# Shaping a nanobody against a DUF1127 protein

The target is a DUF1127 domain-containing protein from Rhodobacterales. Its binding site is mostly helical, with some loop residues, and mixes hydrophobic side chains with charged ones.

Target sequence: MAVTRSNSGLDVVLDAGRTIFHQKRDQIRQALAKRKVYRATFSELAALTDRDLRDLGIPRSNIKRLAMEAVYDC

Starting nanobody: EVQLVESGGGVVQPGGSLRLSCAASGFGLKPLVSYWYRQAAGIERELIASINGDKSFNYVDSVKGRFTISRDNSENTMYLQMNSLRAEDTGLYYCASLGLNLLRTAKLRLYWGQGTLVTVSS

In silico complex, binder last:
């Protein structure tokens, strides 16, 4: 049963609930944004020629790891 | 906008040591690879050291065992520790970083510092 508003104590409880919801949604949005940046980074590295990668000192086998480390701190 | 600022250059005697710093300013993605280059007068700029992520290091043979590249991601700063310096190490030292320009087109860009002068003379 929905509780009707009758005092400031109920408003505090509802504010806490909104805060938790916004925190979870922000976490999801942040994760999706990081995934988008990872995909862009990987795509840019994968598009480089073998000569480009050699000139930049990047083994092609390391492209995924480099993109992961740049975005996810791992 | 990302800017790279080198510091730590100076005059040192042969056999001496210097530590160069490269501070990144701006609020972007961590660099994919960071580099040190050097340029002696009348010579093409030479790649001397690179760091891929935090654990993969490469050096040109002439500096192996003498120079060490490192990075402090919490301060967005890269270092080059130069030991056993020789006269032929004299030159202008540049840092560079490869990263995405997230504010514009999400394209890979190589960002450059302005350089710091290292002079090794007796």
């Amino acid at each position: 049963m929905a509780v009707t508003r009758s005092n400031s104590g109920l408003d505090v409880v509802l504010d806490a609930g909104r805060t938790i919801f916004h925190q979870k949604r922000d976490q999801i949005r942040q994760a999706l944004a990081k995934r988008k940046v990872y995909r862009a980074t990987f795509s840019e590295l994968a598009a480089l020629t073998d000569r480009d990668l050699r000139d930049l000192g990047i083994p092609r086998s390391n492209i995924k790891r480099l993109a992961m480390e740049a975005v996810y701190d791992c | 906008e990302v800017q790279l600022v080198e510091s730590g250059g100076g005059v040192v005697q042969p056999g001496g040591s210097l530590r160069l710093s490269c501070a990144a300013s701006g609020f972007g993605l961590k660099p994919l690879v960071s580099y040190w280059y050097r340029q002696a007068a009348g010579i093409e700029r030479e790649l001397i050291a690179s760091i891929n992520g935090d654990k993969s290091f490469n050096y040109v043979d002439s500096v192996k065992g003498r120079f060490t590249i490192s990075r402090d991601n919490s301060e967005n700063t890269m270092y080059l520790q130069m030991n056993s310096l020789r006269a032929e190490d004299t030159g202008l030292y540049y840092c560079a970083s490869l990263g995405l320009n997230l504010l514009r087109t999400a394209k890979l860009r190589l960002y450059w510092g302005q350089g710091t002068l290292v002079t090794v003379s007796s």

Every structure and every effect on binding described here comes from computation rather than experiment. Each mutant is built on, and compared with, the parent sequence, meaning the best design so far. Residues belong to the binder unless marked as the target's, and numbering runs sequentially along each chain, not by an antibody scheme.

## Histidine in place of Lys30, isoleucine in place of Leu32 and Ser56

Q: In CDR1, Lys30 forms a salt bridge with target Asp73, and Leu32 rests on target Thr41 and Leu45. In CDR2, Ser56 grazes target Arg65. With these replacements, is predicted binding tightened or loosened?

A: Loosened, by the look of it. No reliable bound structure emerges, though losing the salt bridge is a plausible cost.

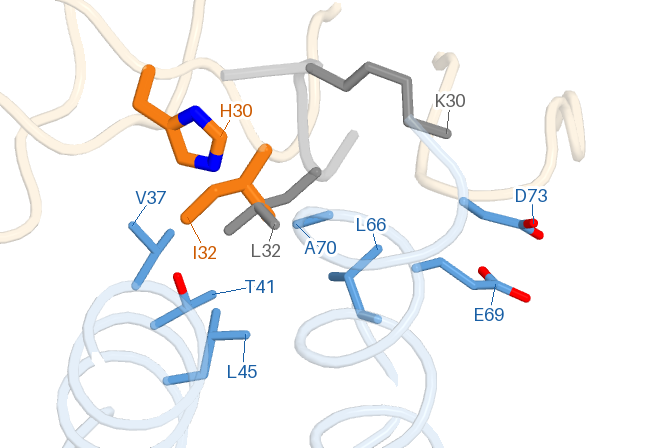
Isoleucine in place of Leu32 and histidine in place of Lys30 (old side chains gray, new orange), near target Thr41, Leu45 and Asp73 (blue). Throughout, dashed lines are the polar contacts of just the one model drawn; a bond that most other predictions lack is treated as absent in the text.

## Leucine in place of Val33, asparagine in place of Asp54

Q: Val33 in CDR1 lies against target Ile58, while Asp54 in CDR2 brushes target Glu69. Does this pair strengthen or weaken the modelled complex?

A: Weakens it, leaving the binder's placement uncertain. The longer leucine may fit poorly against target Ile58.

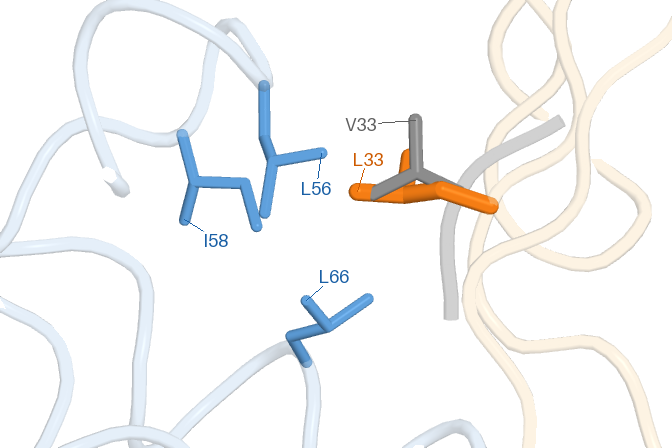
Leucine in place of Val33, near target Leu56, Ile58 and Leu66.

## Isoleucine in place of Leu32, glycine in place of Asp54

Q: Leu32 contacts target Thr41 and Leu45, and Asp54 just reaches target Glu69. Following these replacements, how does binding compare with the parent sequence's?

A: The mutant is predicted to bind better, and both replacements carry forward. Ile32 keeps target Thr41, while Gly54 makes no lasting contact. Elsewhere, Asn52 gains packing against target Leu66, and Leu100 against target Ala40 and Glu44. Removing a negative charge near target Glu69 may ease repulsion, although neither replacement can be credited alone.

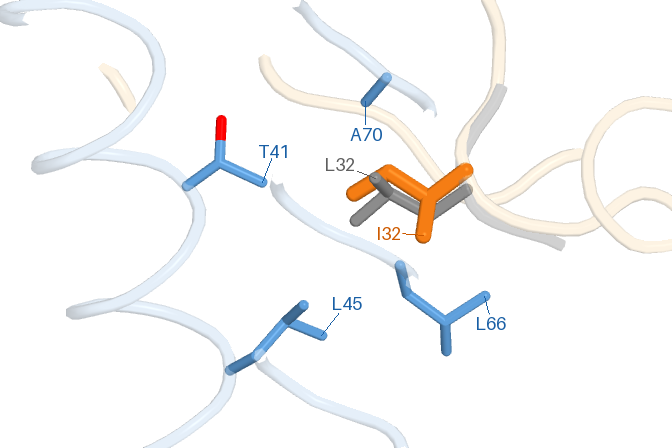
Isoleucine in place of Leu32, near target Thr41, Leu45, Leu66 and Ala70.

## Phenylalanine in place of Leu102, arginine in place of Leu108

Q: In CDR3, Leu102 touches target Val37. Leu108 nestles against target Glu44, Leu45 and Leu48, and its backbone hydrogen-bonds to that glutamate. Is predicted binding tightened or loosened?

A: Loosened greatly, with no dependable pose. Arginine probably brings charge too close to the target's leucines, and phenylalanine's bulk may add to the cost.

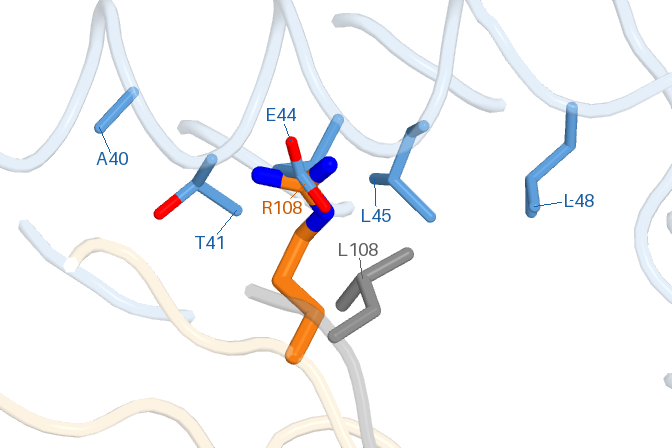
Arginine in place of Leu108, overlaid on the parent pose near target Glu44, Leu45 and Leu48.

## Threonine in place of Lys30, phenylalanine in place of Leu108

Q: Lys30 pairs with target Asp73, and Leu108 sits against target Glu44, Leu45 and Leu48. Do these replacements strengthen or weaken the predicted complex?

A: They weaken it sharply, and no clear arrangement emerges. Threonine cannot form the salt bridge, and a rigid ring may not fit where leucine does.

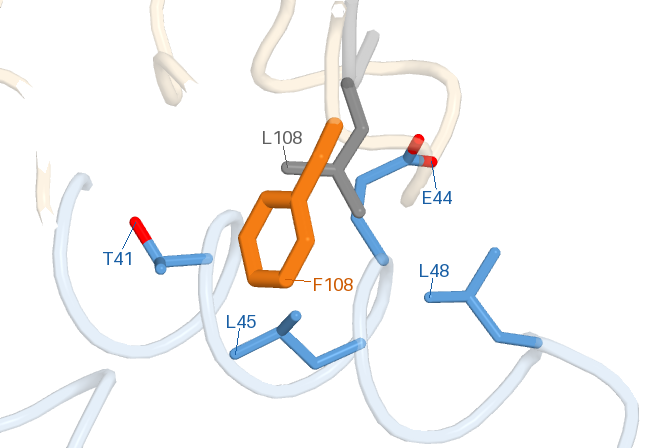
Phenylalanine in place of Leu108, overlaid on the parent pose near target Glu44, Leu45 and Leu48.

## Leucine in place of Ser56, histidine in place of Leu110

Q: Ser56 skims target Arg65, while Leu110 in CDR3 leans on target Leu56. How does this mutant compare with the parent sequence?

A: It is predicted to bind far worse, with no settled placement. The more polar histidine may cover target Leu56 poorly.

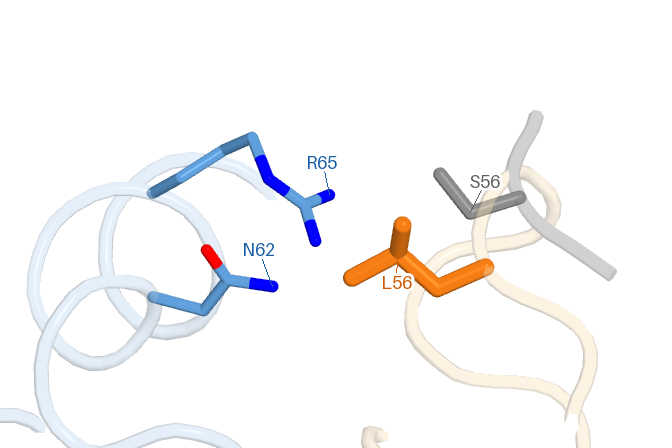
Leucine in place of Ser56, near target Asn62 and Arg65.

## Isoleucine in place of Leu98, tryptophan in place of Leu100, valine in place of Leu108

Q: In CDR3, Leu98 meets target Leu56; Leu100 meets target Ala40, Thr41 and Glu44; and Leu108 meets target Glu44, Leu45 and Leu48. With all three replaced, is computed binding tightened or loosened?

A: Much loosened, and the contacts cannot be trusted. All three positions remain hydrophobic, suggesting that shape matters too.

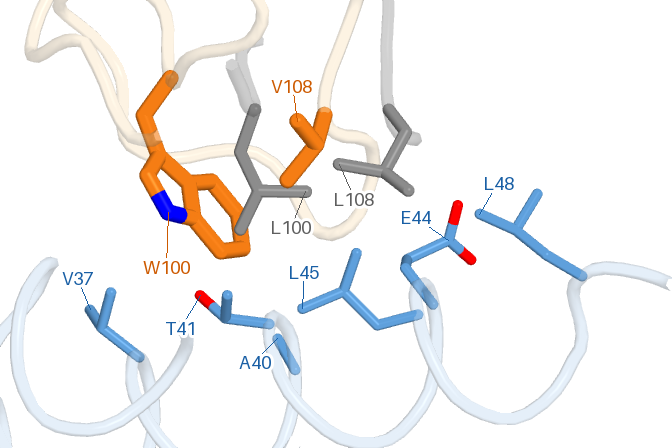
Tryptophan in place of Leu100 and valine in place of Leu108, overlaid on the parent pose near target Ala40, Thr41, Glu44 and Leu45.

## Tryptophan in place of Asn52, valine in place of Leu108

Q: Asn52 in CDR2 rests on target Leu66, and Leu108 on target Glu44, Leu45 and Leu48. Does this pair strengthen or weaken the modelled complex?

A: Weakens it. Trp52 spreads across target Asn62, Arg65 and Leu66. Val108 touches target Thr41 and Glu44 but loses both leucines and the backbone hydrogen bond. Ile32 also releases target Thr41, and Leu100 releases target Ala40 and Glu44. The tryptophan's added contacts apparently cannot repay these losses.

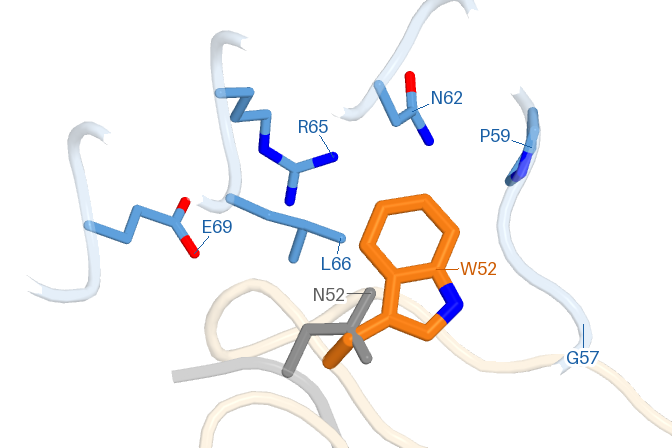
Tryptophan in place of Asn52, near target Asn62, Arg65 and Leu66.

## Glutamine in place of Lys30, valine in place of Leu108

Q: Lys30 bridges to target Asp73, and Leu108 reaches target Glu44, Leu45 and Leu48. Following these replacements, how does the binder compare with the parent sequence?

A: It is expected to bind worse, and its pose is uncertain. Glutamine lacks lysine's charge and valine lacks leucine's reach, so either could be responsible.

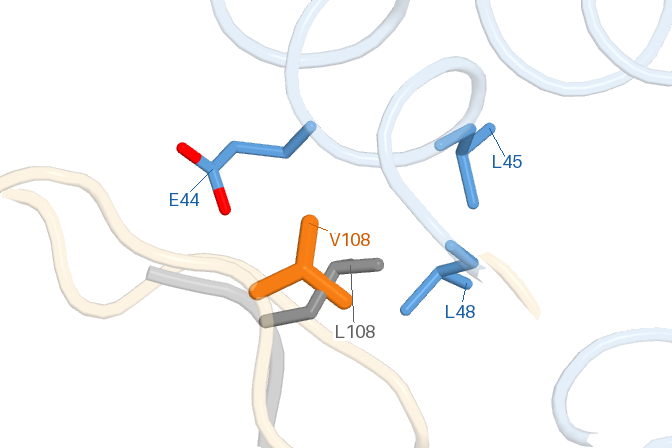
Valine in place of Leu108, near target Glu44, Leu45 and Leu48.

## Arginine in place of Lys30, tryptophan in place of Tyr35

Q: Lys30 pairs with target Asp73. Tyr35 in CDR1 lies against target Leu56 and hydrogen-bonds to its backbone. Is predicted binding tightened or loosened?

A: Loosened severely, without a credible bound structure. Arginine keeps the charge, so suspicion leans toward tryptophan, which is bulkier than tyrosine and lacks its hydroxyl. Neither replacement is tested alone, however.

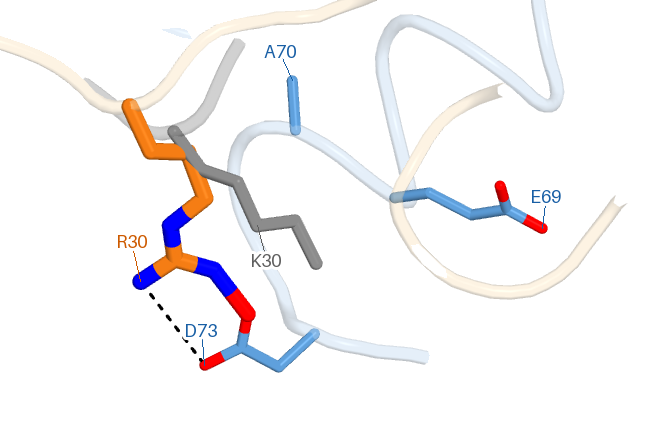
Arginine in place of Lys30, near target Glu69, Ala70 and Asp73.

## Isoleucine in place of Lys55, glycine in place of Lys107, glutamate in place of Leu108

Q: Lys55 in CDR2 has no regular target partner. Lys107 in CDR3 grazes target Glu44, which Leu108 contacts along with target Leu45 and Leu48. Does this trio strengthen or weaken the computed complex?

A: Weakens it greatly, leaving the pose unresolved. Glutamate would probably repel target Glu44 and suit the neighbouring leucines poorly.

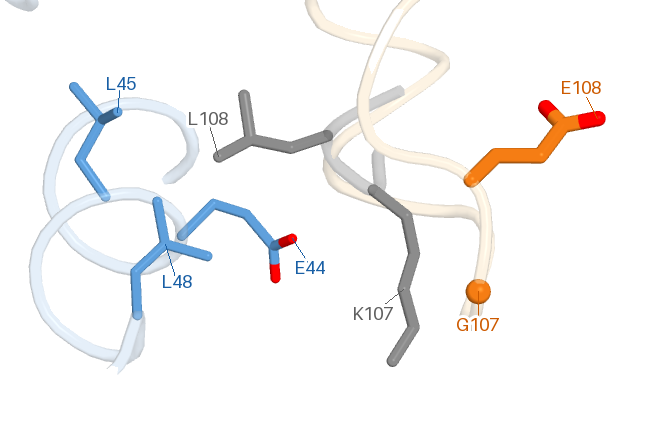
Glutamate in place of Leu108 and glycine in place of Lys107, overlaid on the parent pose near target Glu44, Leu45 and Leu48.

## Isoleucine in place of Ser56, arginine in place of Lys107

Q: Ser56 lightly contacts target Arg65, as Lys107 does target Glu44. How does this mutant compare with the parent sequence?

A: It is predicted to bind comparably and is not kept. Ile56 brushes target Asn62 and Arg65, and Arg107 brushes target Glu44. Leu29 in CDR1 gains packing with target Val71, while Leu100 loses target Glu44. Both replaced positions seem peripheral in this parent sequence.

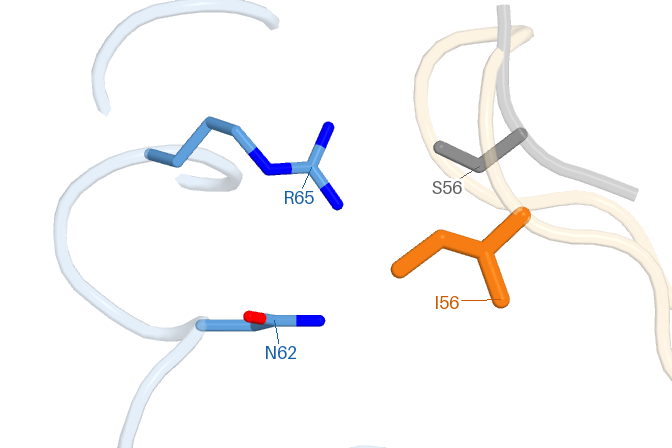
Isoleucine in place of Ser56, near target Asn62 and Arg65.

## Valine in place of Leu100, glutamate in place of Ala106

Q: Leu100 covers target Ala40, Thr41 and Glu44, and Ala106 in CDR3 just reaches that glutamate. With these replacements, is predicted binding tightened or loosened?

A: Loosened, it seems, with no firm pose. Valine may be too short, and the new glutamate may repel the target's.

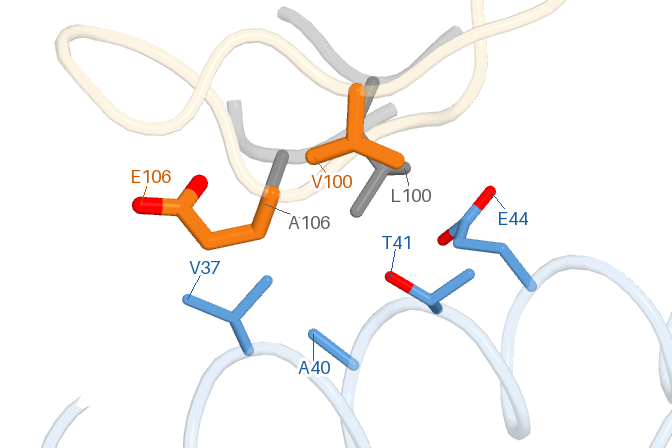
Valine in place of Leu100 and glutamate in place of Ala106, near target Ala40, Thr41 and Glu44.

## Leucine in place of Pro31, aspartate in place of Asn58, arginine in place of Lys107

Q: Pro31 in CDR1 and Asn58 in CDR2 make no consistent target contact, and Lys107 skims target Glu44. Do these replacements strengthen or weaken the modelled complex?

A: They weaken it greatly, and no reliable pose remains. The contacts do not explain this, though proline may help shape CDR1.

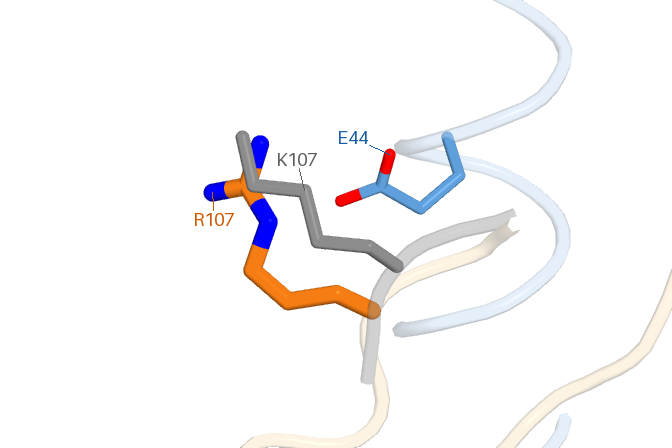
Arginine in place of Lys107, near target Glu44.

## Tyrosine in place of Asn52, asparagine in place of Leu108

Q: Asn52 touches target Leu66, and Leu108 touches target Glu44, Leu45 and Leu48. Following these replacements, how does binding compare with the parent sequence's?

A: It is predicted to be far worse, with the binder's position unclear. Asparagine likely sacrifices hydrophobic packing, while tyrosine may crowd CDR2.

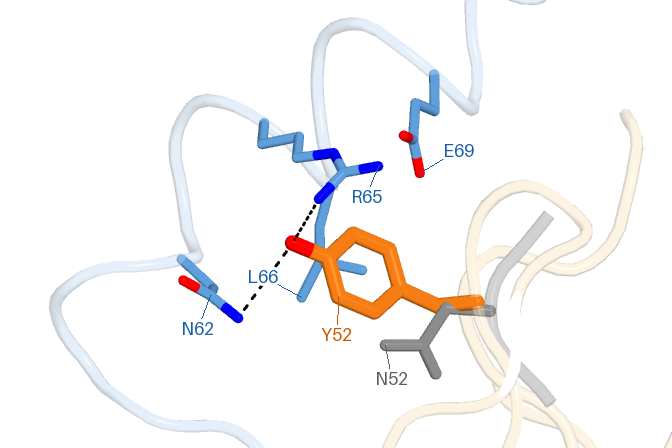
Tyrosine in place of Asn52, near target Arg65, Leu66 and Glu69.

## Tryptophan in place of Val33, asparagine in place of Leu108

Q: Val33 sits on target Ile58, and Leu108 on target Glu44, Leu45 and Leu48. Is computed binding tightened or loosened?

A: Loosened, by the look of it, with no trustworthy structure. Tryptophan may be too large for valine's space, and asparagine too polar for leucine's.

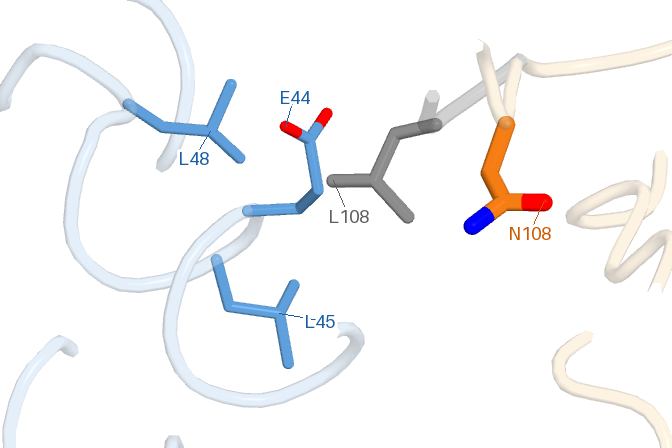
Asparagine in place of Leu108, overlaid on the parent pose near target Glu44, Leu45 and Leu48.

## Serine in place of Asn52, alanine in place of Gly53

Q: In CDR2, Asn52 lies against target Leu66, and Gly53 grazes target Glu69. Does this pair strengthen or weaken the predicted complex?

A: Strengthens it greatly, and this mutant becomes the parent sequence. Ser52 hydrogen-bonds to target Glu69, Ala53 presses against it, and the Gly54 backbone adds another hydrogen bond. The smaller serine may let the loop settle around the glutamate while alanine supplies a methyl group for packing. The credit belongs to the pair.

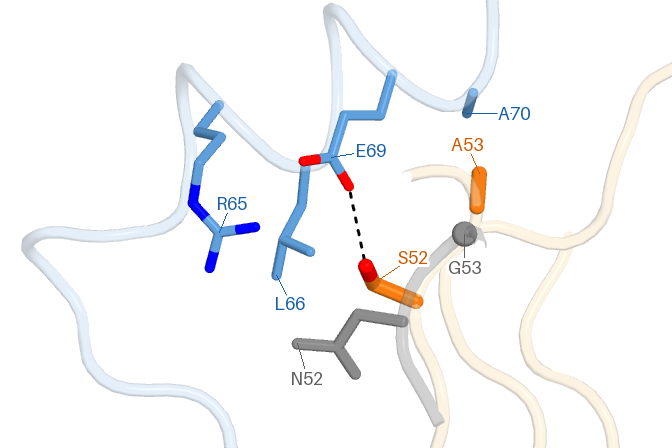
Serine in place of Asn52 and alanine in place of Gly53, near target Leu66 and Glu69.

## Threonine in place of Phe57, histidine in place of Leu103, proline in place of Ala106

Q: Phe57 in CDR2 and Leu103 in CDR3 lack stable target contacts, while Ala106 brushes target Ala40 and Glu44. How does this mutant compare with the parent sequence?

A: It is predicted to bind better, and all three replacements are kept. Pro106 settles against target Ala40, while Thr57 and His103 find no steady partner. Proline may add packing and stiffen CDR3, but its contribution is not isolated.

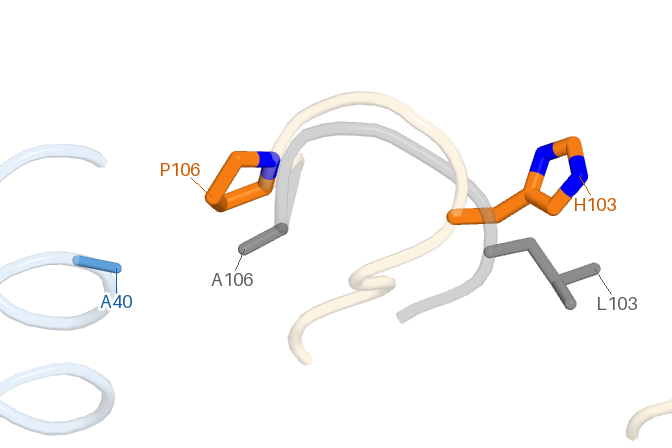
Proline in place of Ala106 and histidine in place of Leu103, with target Ala40.

## Histidine in place of Lys30, isoleucine in place of Ser56

Q: Besides bridging to target Asp73, Lys30 now lies against target Ala70 and hydrogen-bonds to the backbone of target Glu69. Ser56 now hydrogen-bonds to target Arg65. Is predicted binding tightened or loosened?

A: Loosened. His30 only grazes target Ala70, and Ile56 rests on target Arg65 without the hydrogen bond. The lost polar interactions are the likely cause.

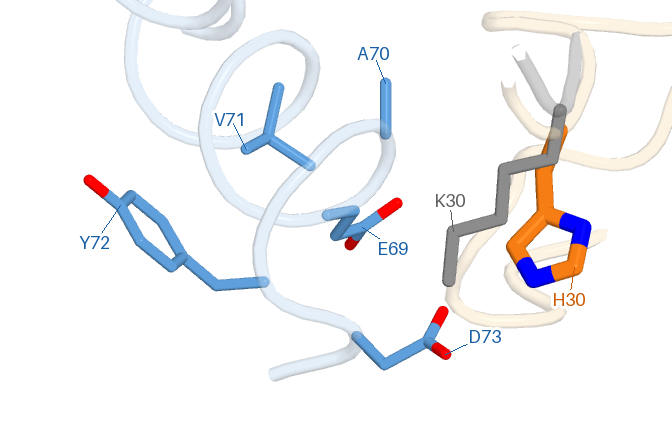
Histidine in place of Lys30, near target Glu69, Ala70 and Asp73.

## What this target wants from a binder

The best design carries Ile32, Ser52, Ala53, Gly54, Thr57, His103 and Pro106. It is predicted to bind far better than the starting nanobody, with a confidently modelled interface.

Final sequence: EVQLVESGGGVVQPGGSLRLSCAASGFGLKPIVSYWYRQAAGIERELIASISAGKSTNYVDSVKGRFTISRDNSENTMYLQMNSLRAEDTGLYYCASLGLNLHRTPKLRLYWGQGTLVTVSS

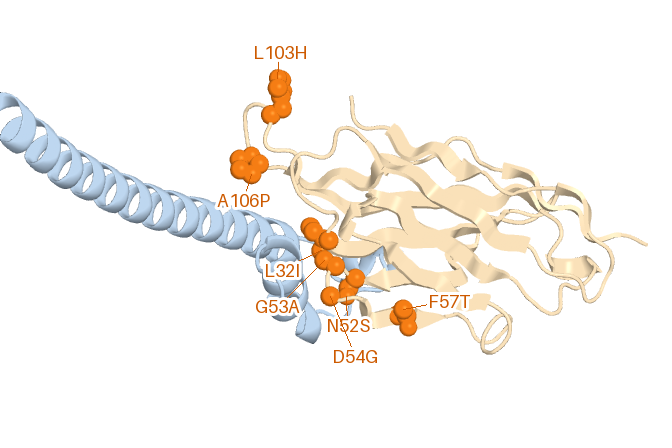
The final complex, with the target pale blue, the binder pale orange and side chains that differ from the start as orange spheres.

The predictions favor medium-sized aliphatic side chains over the target's hydrophobic surface. In CDR1, Leu29 meets target Val37, while Ile32 and Val33 together cover target Thr41, Ile58, Leu66 and Ala70. In CDR3, Leu100, Pro106 and Leu108 line the stretch from target Ala40 to Leu48, and Leu98 and Leu110 join Tyr35 around target Leu56.

They also favor specific polar partners: Lys30 for target Asp73, Tyr35 for the backbone of target Leu56, Ser56 for target Arg65, and the small Ser52, Ala53 and Gly54 around target Glu69.

They argue against larger aromatic side chains at binder positions 33, 35, 52 and 100, acidic ones near target Glu44, and giving up Lys30 or Leu108. Every mutant lacking either of those two is predicted to bind worse, although replacements always come in groups, so each single-position preference remains an inference.